LptC is a periplasmic component of the ABC transporter that exports lipopolysaccharide, and the version targeted here came from a Campylobacterota bacterium. The site lay mostly on beta strands near the C-terminal end of the target sequence, and the binder was a 70-residue minibinder.

Target sequence: MSVALTVKITNDSILKKVPTTELEFTDTTFTEVDTNKTIGVSYGTYGVRDKGVLTVENFRYHNDSIKLLRSKIAIYKGDKVYLNHDVVFNQKEGSDYYTQHAVYDKRKGILDVTTPFKAIMGKNIMHGDTLRYWTQTKKAYATNVDAIVYTKEK

Starting binder: MLNFVFFAVILHTDRMYKLTIKDGELIIRDADGEIIGVLSDVESISFEELAEALEKAYDYYKENGEPLIQ

Folding the sequences together gives this model.
Amino acid sequence: MSVALTVKITNDSILKKVPTTELEFTDTTFTEVDTNKTIGVSYGTYGVRDKGVLTVENFRYHNDSIKLLRSKIAIYKGDKVYLNHDVVFNQKEGSDYYTQHAVYDKRKGILDVTTPFKAIMGKNIMHGDTLRYWTQTKKAYATNVDAIVYTKEK
Amino acid sequence: MLNFVFFAVILHTDRMYKLTIKDGELIIRDADGEIIGVLSDVESISFEELAEALEKAYDYYKENGEPLIQ
């Protein structure tokens, strides 16, 4: 694993690009801890921190309440992680959720899905317009849900 | 008569149900579109909770021949 700080300078006429990034990294894992305990683990293939905002590409995250949360882009700002493009949330109970945009509030443990989503558990499929999921209680509220659910008859 | 028995056996492996939630109301339909349950004030929409609601509605419908209304 490597961390790289990159400054780009053009080779043509001289307008020097002033470095504006505080940190740039590749293939880096960040472990968030509080006192003696791990709060969560994040990973990205590329990231830039600038002016208090961390932008991560090919983002993956897990903690005690979340099996896996991933997206193409994640933006850390304050206590929130803004997730954009190809967002996937794998619940520990085996349900997988797919959407394009979501916001995870790390302090409150709330995942807000703000674009239409699909959820899958085995053969069961659910679609909805929005979803708010409390990661600690595993409760979820959604709007305009359509689901196909299968049962076995004996 | 043999075709009827054979057809019935095929239909009992996995049963498909359609569940919709709009304005806090969960409507449960069987594969033919017939309503077998209507539940109001739905608090959560996890697959586990939808499956529980479905089982309750199915059992009630099977025993009573009418939709579960709650």

All structures were computed, and every effect on binding reflects a prediction model's judgment of the interface, with nothing measured.

In the starting complex, binder residues 15 to 21 ran alongside a target strand, making backbone hydrogen bonds to Thr151, Val149, Ala147 and Val145. The binder's Ile45, in a loop, bonded to the backbone of the target's Ala140, and its second helix, which carried Phe47, Leu54 and Tyr58, also touched the target. Each variant was made from the working design, the best one so far, and compared with it.

The first variant carried D14E, and predicted binding was stronger. Asp14, on the binder's strand, had formed a salt bridge with the target's Lys123 and rested against Tyr150. Glutamate kept the bridge without the tyrosine contact, while the binder's Glu55 and Asp59 gained salt bridges to the target's Lys154. The longer side chain may have let the charges pair with less strain. This became the working design.

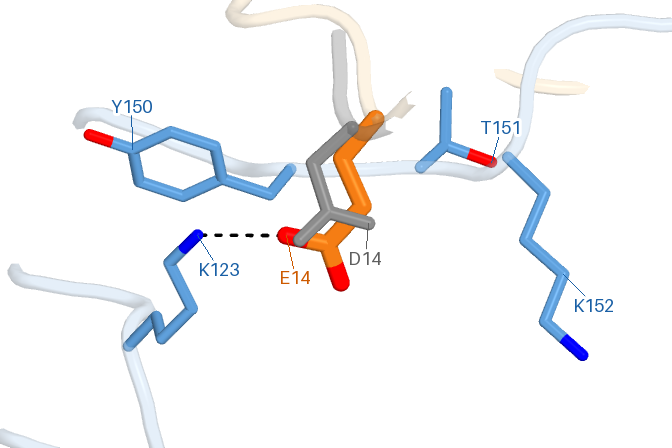
D14E, with the old side chain in gray, the new one in orange, and the target's Lys123, Tyr150, Thr151 and Lys152 in blue. Dashes in these pictures mark polar contacts in a single prediction; a bond that most other predictions lack is treated as absent in the text.

With E14K, predicted affinity decreased sharply. Lys14 lay against the target's Tyr150, but the bridge to Lys123 was gone, as were the binder's bridges from Arg15 to Glu153 and from Asp59 to Lys154. Putting a positive charge near Lys123 probably turned an attraction into a repulsion. Glu14 stayed.

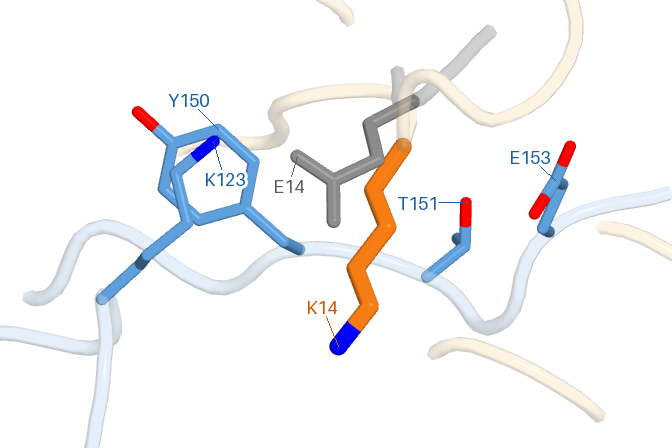
E14K beside the target's Lys123, Tyr150, Thr151 and Glu153.

H12G and L19P together left predicted binding about the same. His12, in the binder's first helix, had only grazed the target's Glu153, and glycine made no lasting contact. Proline often disrupts strands, yet Pro19 preserved Leu19's backbone bond to the target's Ala147 and packed against both Ala147 and Val149. The binder's Ile45 meanwhile switched its backbone partner from Ala140 to Ala142. Neither substitution was kept.

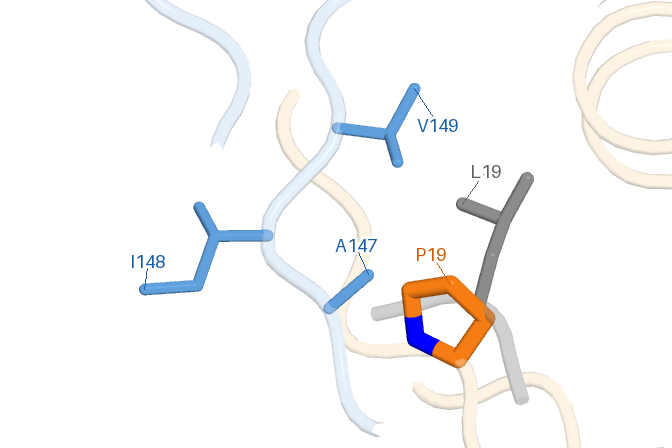
L19P with the target's Ala147, Ile148 and Val149.

The pair R15H and D59E was expected to hurt. His15 held the backbone bond to the target's Thr151 and still touched Glu153, but the mostly uncharged ring did not reproduce arginine's salt bridge. On the second helix, Glu59 lost the bridge that Asp59 had made to the target's Lys154, and Glu55 lost its own. Either substitution could have been responsible, and both were dropped.

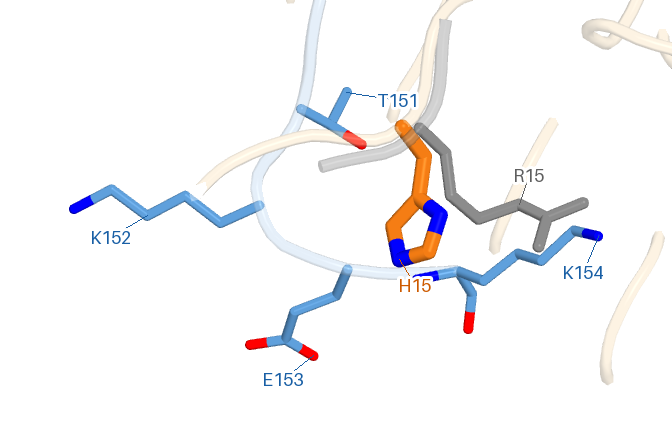
R15H near the target's Thr151, Lys152, Glu153 and Lys154.

Y58E made little difference to predicted affinity. The tyrosine, on the binder's second helix, had leaned on the target's Lys154, whereas glutamate only brushed Thr151. The ring's contact with that terminal lysine seemed to contribute little, and the working design was unchanged.

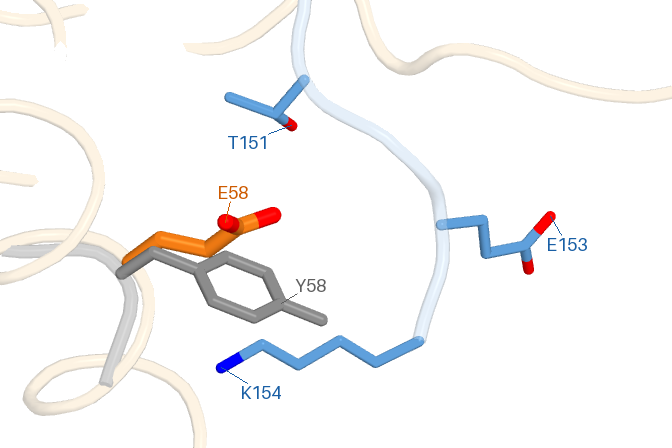
Y58E with the target's Thr151, Glu153 and Lys154.

After F47T, predicted binding was weaker. The binder's Phe47 had covered a largely nonpolar patch formed by the target's Ala119, Ile120, Met121, Asn124, Ile125 and Met126. Threonine made no stable contact, the binder shifted, and its Ile45 stopped packing against Met126 and Ala140. A small polar side chain apparently could not replace the ring as an anchor, so Phe47 remained.

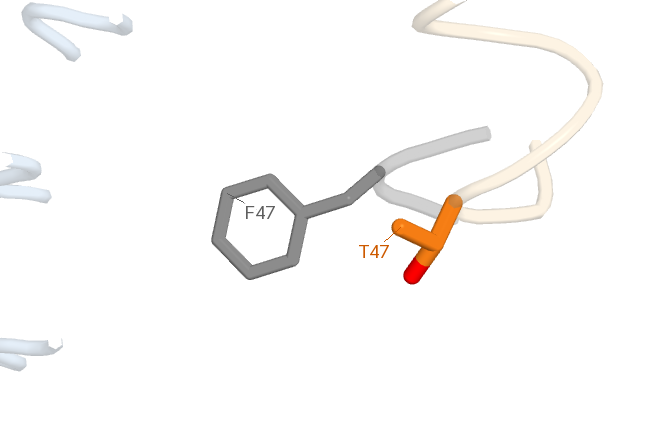
F47T, with the old binder laid onto the new pose and no target residue close enough to be drawn.

M16T was expected to hurt badly. Met16, on the binder's strand, had lain across the target's Ile148 and Tyr150, and with threonine the model could no longer place the binder confidently. Threonine generally suits strands, so the likelier problem was the loss of a long, flexible side chain covering two hydrophobic neighbors. The variant was discarded.

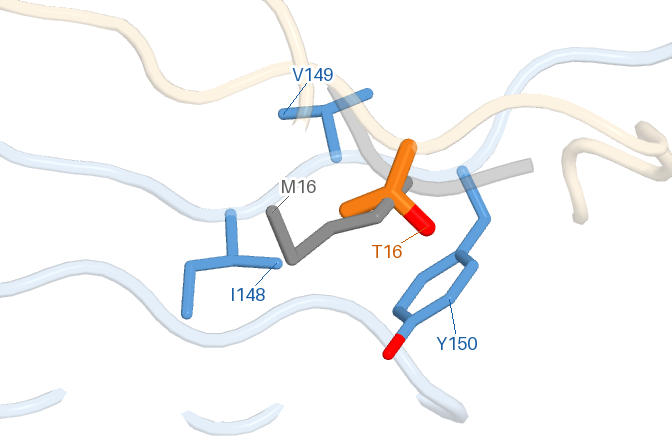
M16T alongside the target's Ile148, Val149 and Tyr150.

Combining R15L with E55G decreased predicted affinity. Leu15 maintained the backbone bond to the target's Thr151 and the packing on Glu153, but had no charge for a salt bridge. Gly55 gave up the glutamate's packing and bridge with the target's Lys154, and glycine can also loosen a helix. Each substitution removed a charge pair, so the blame could not be divided. Neither was carried forward.

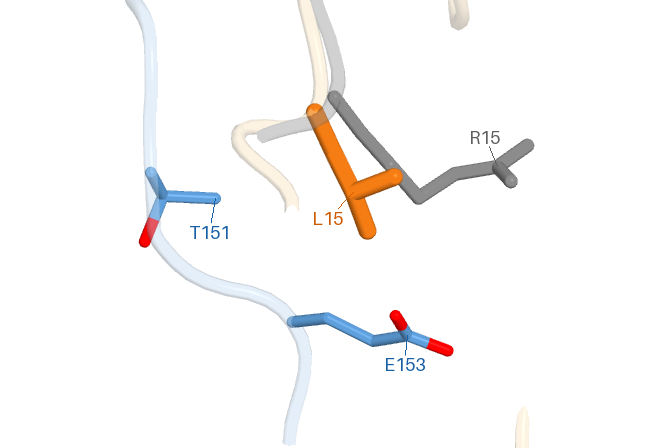
R15L next to the target's Thr151 and Glu153.

For Y17R, predicted binding was much weaker. The binder's Tyr17 had sat in the middle of the paired strand, bonding to the backbone of the target's Val149 and packing against Thr151. The arginine variant had no reliable modelled pose. Arginine can make the same backbone bond, which suggested that the aromatic ring mattered or that a charge was unwelcome here. Tyr17 was retained.

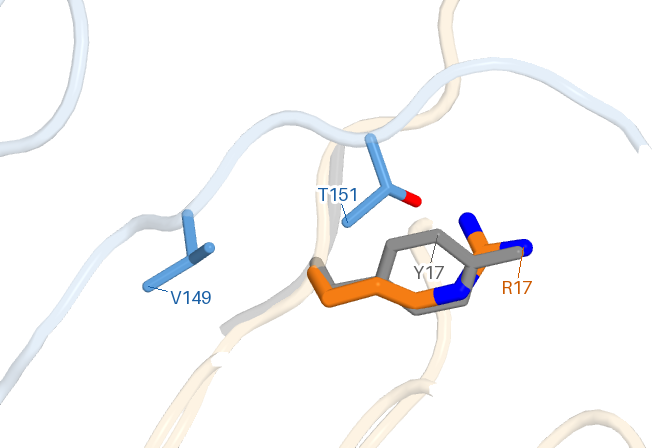
Y17R with the target's Val149 and Thr151.

E14R also weakened predicted binding. Like lysine before it, Arg14 packed against the target's Tyr150 and made no bridge to Lys123, though the penalty was milder. Both acids tried here had paired with Lys123 and both bases had fared worse than glutamate, pointing to a preference for negative charge. The working design kept Glu14.

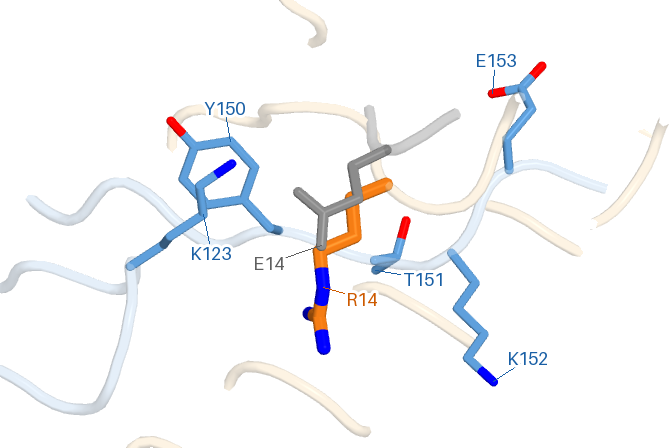
E14R among the target's Lys123, Tyr150, Thr151, Lys152 and Glu153.

With L19V, predicted affinity increased. Valine kept the backbone bond to the target's Ala147 but gave up leucine's contact with Val149, which the binder's Phe47 now reached. The binder's Ile21 gained a backbone bond to Asn144 and its Ser44 met Trp134, although Ile45 lost several packing contacts. A compact side chain may have let the surrounding residues settle differently, and valine is well suited to strands. This variant became the working design.

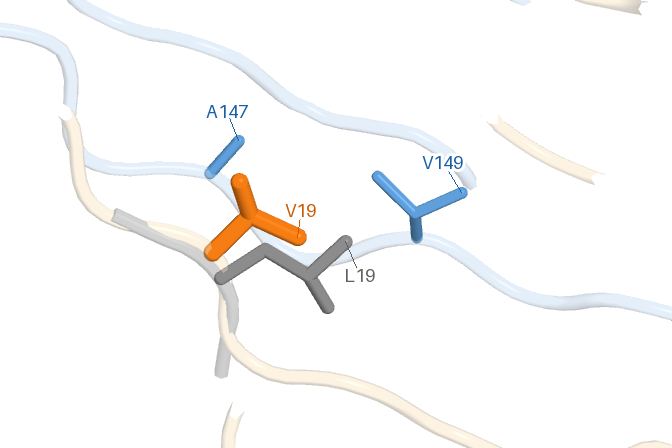
L19V beside the target's Ala147 and Val149.

R15H, paired this time with S44V, was expected to hurt. Arg15 showed no salt bridge in the current working design, and histidine matched its contacts with the target's Thr151 and Glu153. In the binder's loop, Val44 touched the target's Lys139, whereas serine had touched Trp134, and the binder's Thr20 lost contact with Asp146. These changes offered no clear explanation, and the pair was set aside.

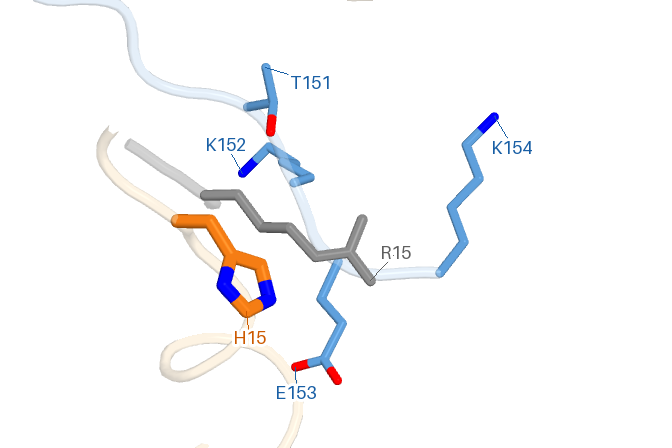
R15H with the target's Thr151, Lys152, Glu153 and Lys154.

I21F brought a large decrease in predicted affinity. At the end of the binder's strand, phenylalanine kept isoleucine's packing and backbone bond with the target's Val145 but lost the bond to Asn144. The binder's Ile45 also lost its backbone bond to Ala140. The rigid ring may have been too bulky where the strand and loop both met the target, and it was not kept.

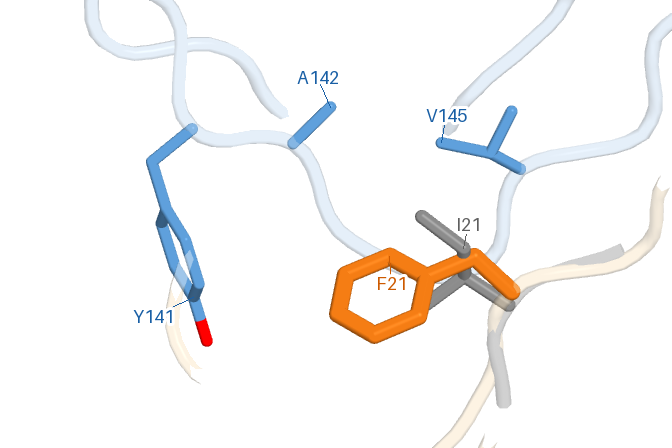
I21F near the target's Tyr141, Ala142 and Val145.

Following L54M, predicted binding was far weaker. Both side chains reached from the binder's second helix to the target's Val149. Elsewhere, the binder's Thr20 and Ser44 lost packing contacts, while Ser44 gained a hydrogen bond and Phe47 gained packing. That exchange did not account for so large a drop, though the longer methionine may have fitted poorly between helix and strand. The working design stayed as it was.

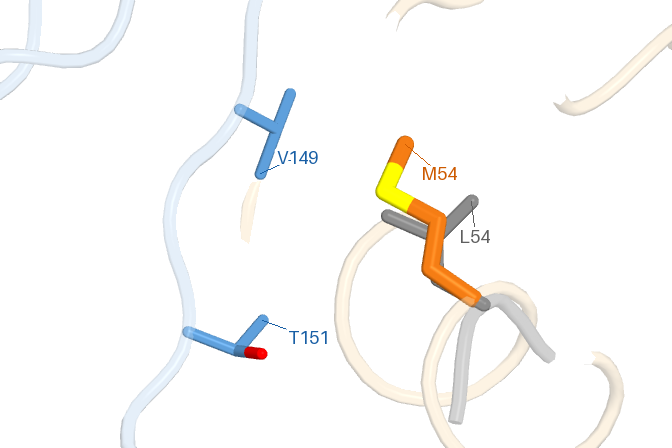
L54M with the target's Val149 and Thr151.

E49D and L54K, both on the second helix, were together expected to hurt considerably. The shorter Asp49 lost glutamate's salt bridge to the target's Lys139 and only skimmed Tyr141. Lys54 still touched the target's Val149 and added packing and a hydrogen bond with Thr151, but the binder moved, losing backbone bonds to Asn144 and Ala140 while gaining one to Ala142. The broken bridge, a long charged side chain beside Val149, or both could have caused the decline. Both substitutions were dropped.

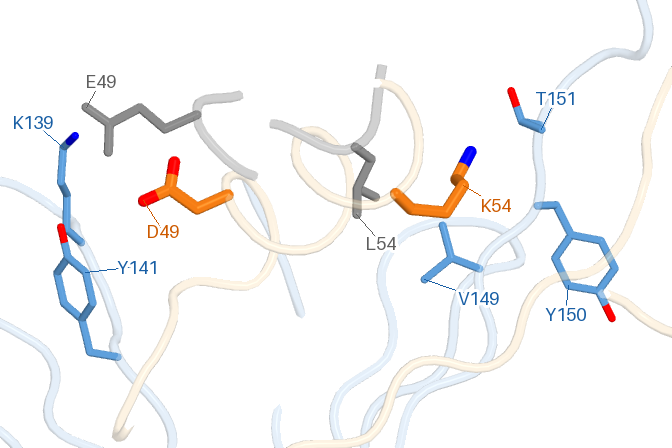
L54K and E49D with the target's Lys139, Tyr141, Val149, Tyr150 and Thr151.

I21E and L54A together strengthened predicted binding. Glu21 preserved the packing and backbone bond with the target's Val145, and a side-chain hydrogen bond to the backbone of Asn144 replaced isoleucine's backbone bond there. Ala54 no longer reached the target's Val149. The binder's Ser44 gained a bond to the backbone of Ala140, and its Ile45 gained packing against Met126 and Val145. The new polar contact may have helped, or the smaller alanine may have let the binder sit better, but neither was tested alone. Both entered the working design.

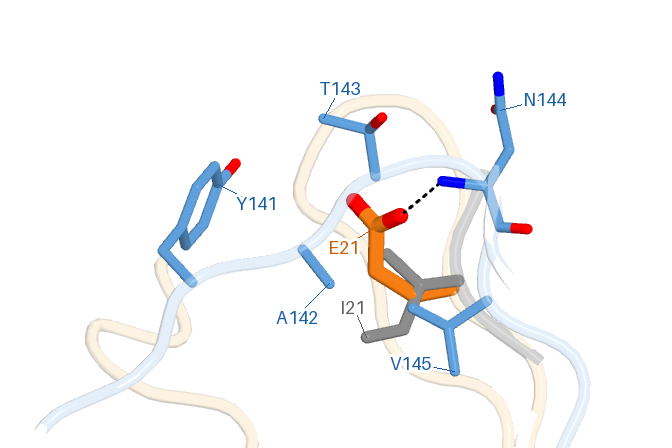
I21E alongside the target's Tyr141, Ala142, Thr143, Asn144 and Val145.

With V19T and F47G, predicted affinity fell steeply. The model found no convincing placement for the binder, which had previously bonded to the target's Ala147 through Val19 and covered the patch from Ala119 to Met126 with Phe47. Given the earlier F47T result, removing the ring was a plausible cause, although the polar threonine at position 19 may have contributed. Neither substitution was adopted.

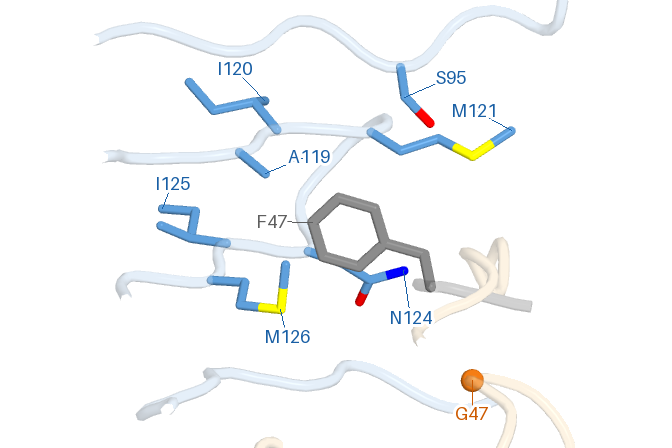
F47G with the target's Ser95, Ala119, Ile120, Met121, Asn124, Ile125 and Met126.

The best design overall carried D14E, L19V, I21E and L54A. Its interface was modelled with confidence, and its predicted binding was far stronger than that of the starting binder.

Final binder: MLNFVFFAVILHTERMYKVTEKDGELIIRDADGEIIGVLSDVESISFEELAEAAEKAYDYYKENGEPLIQ

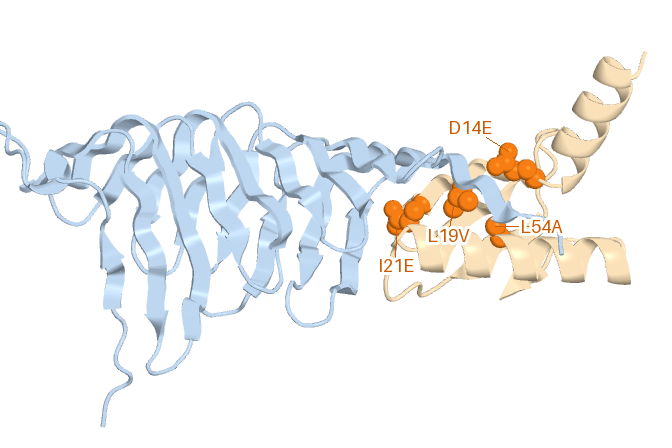
The whole final complex, with the target in pale blue, the binder in pale orange, and side chains that differ from the start as orange spheres.

For this target, the predictions favored a binder strand paired backbone to backbone with the stretch from Val145 to Glu153, supported by a loop in which Ser44 and Ile45 bonded to the target's Ala140. Nonpolar and aromatic side chains appeared to carry much of the interface: the binder's Met16 over Ile148 and Tyr150, Tyr17 against Thr151, and Phe47 on the patch around Met121 and Met126. They also favored an acid at binder position 14, preferably glutamate, facing the target's Lys123, and a compact valine at 19. Glutamate at 21 and alanine at 54 were favored as a pair. Arg15 opposite the target's Glu153 looked worth keeping, although it was only ever replaced alongside another substitution, whereas Tyr58 looked dispensable.

The predictions argued against a positive charge at binder position 14, threonine at 16, arginine at 17, a bulky ring at 21, a small side chain at 47, and a long one such as methionine at 54.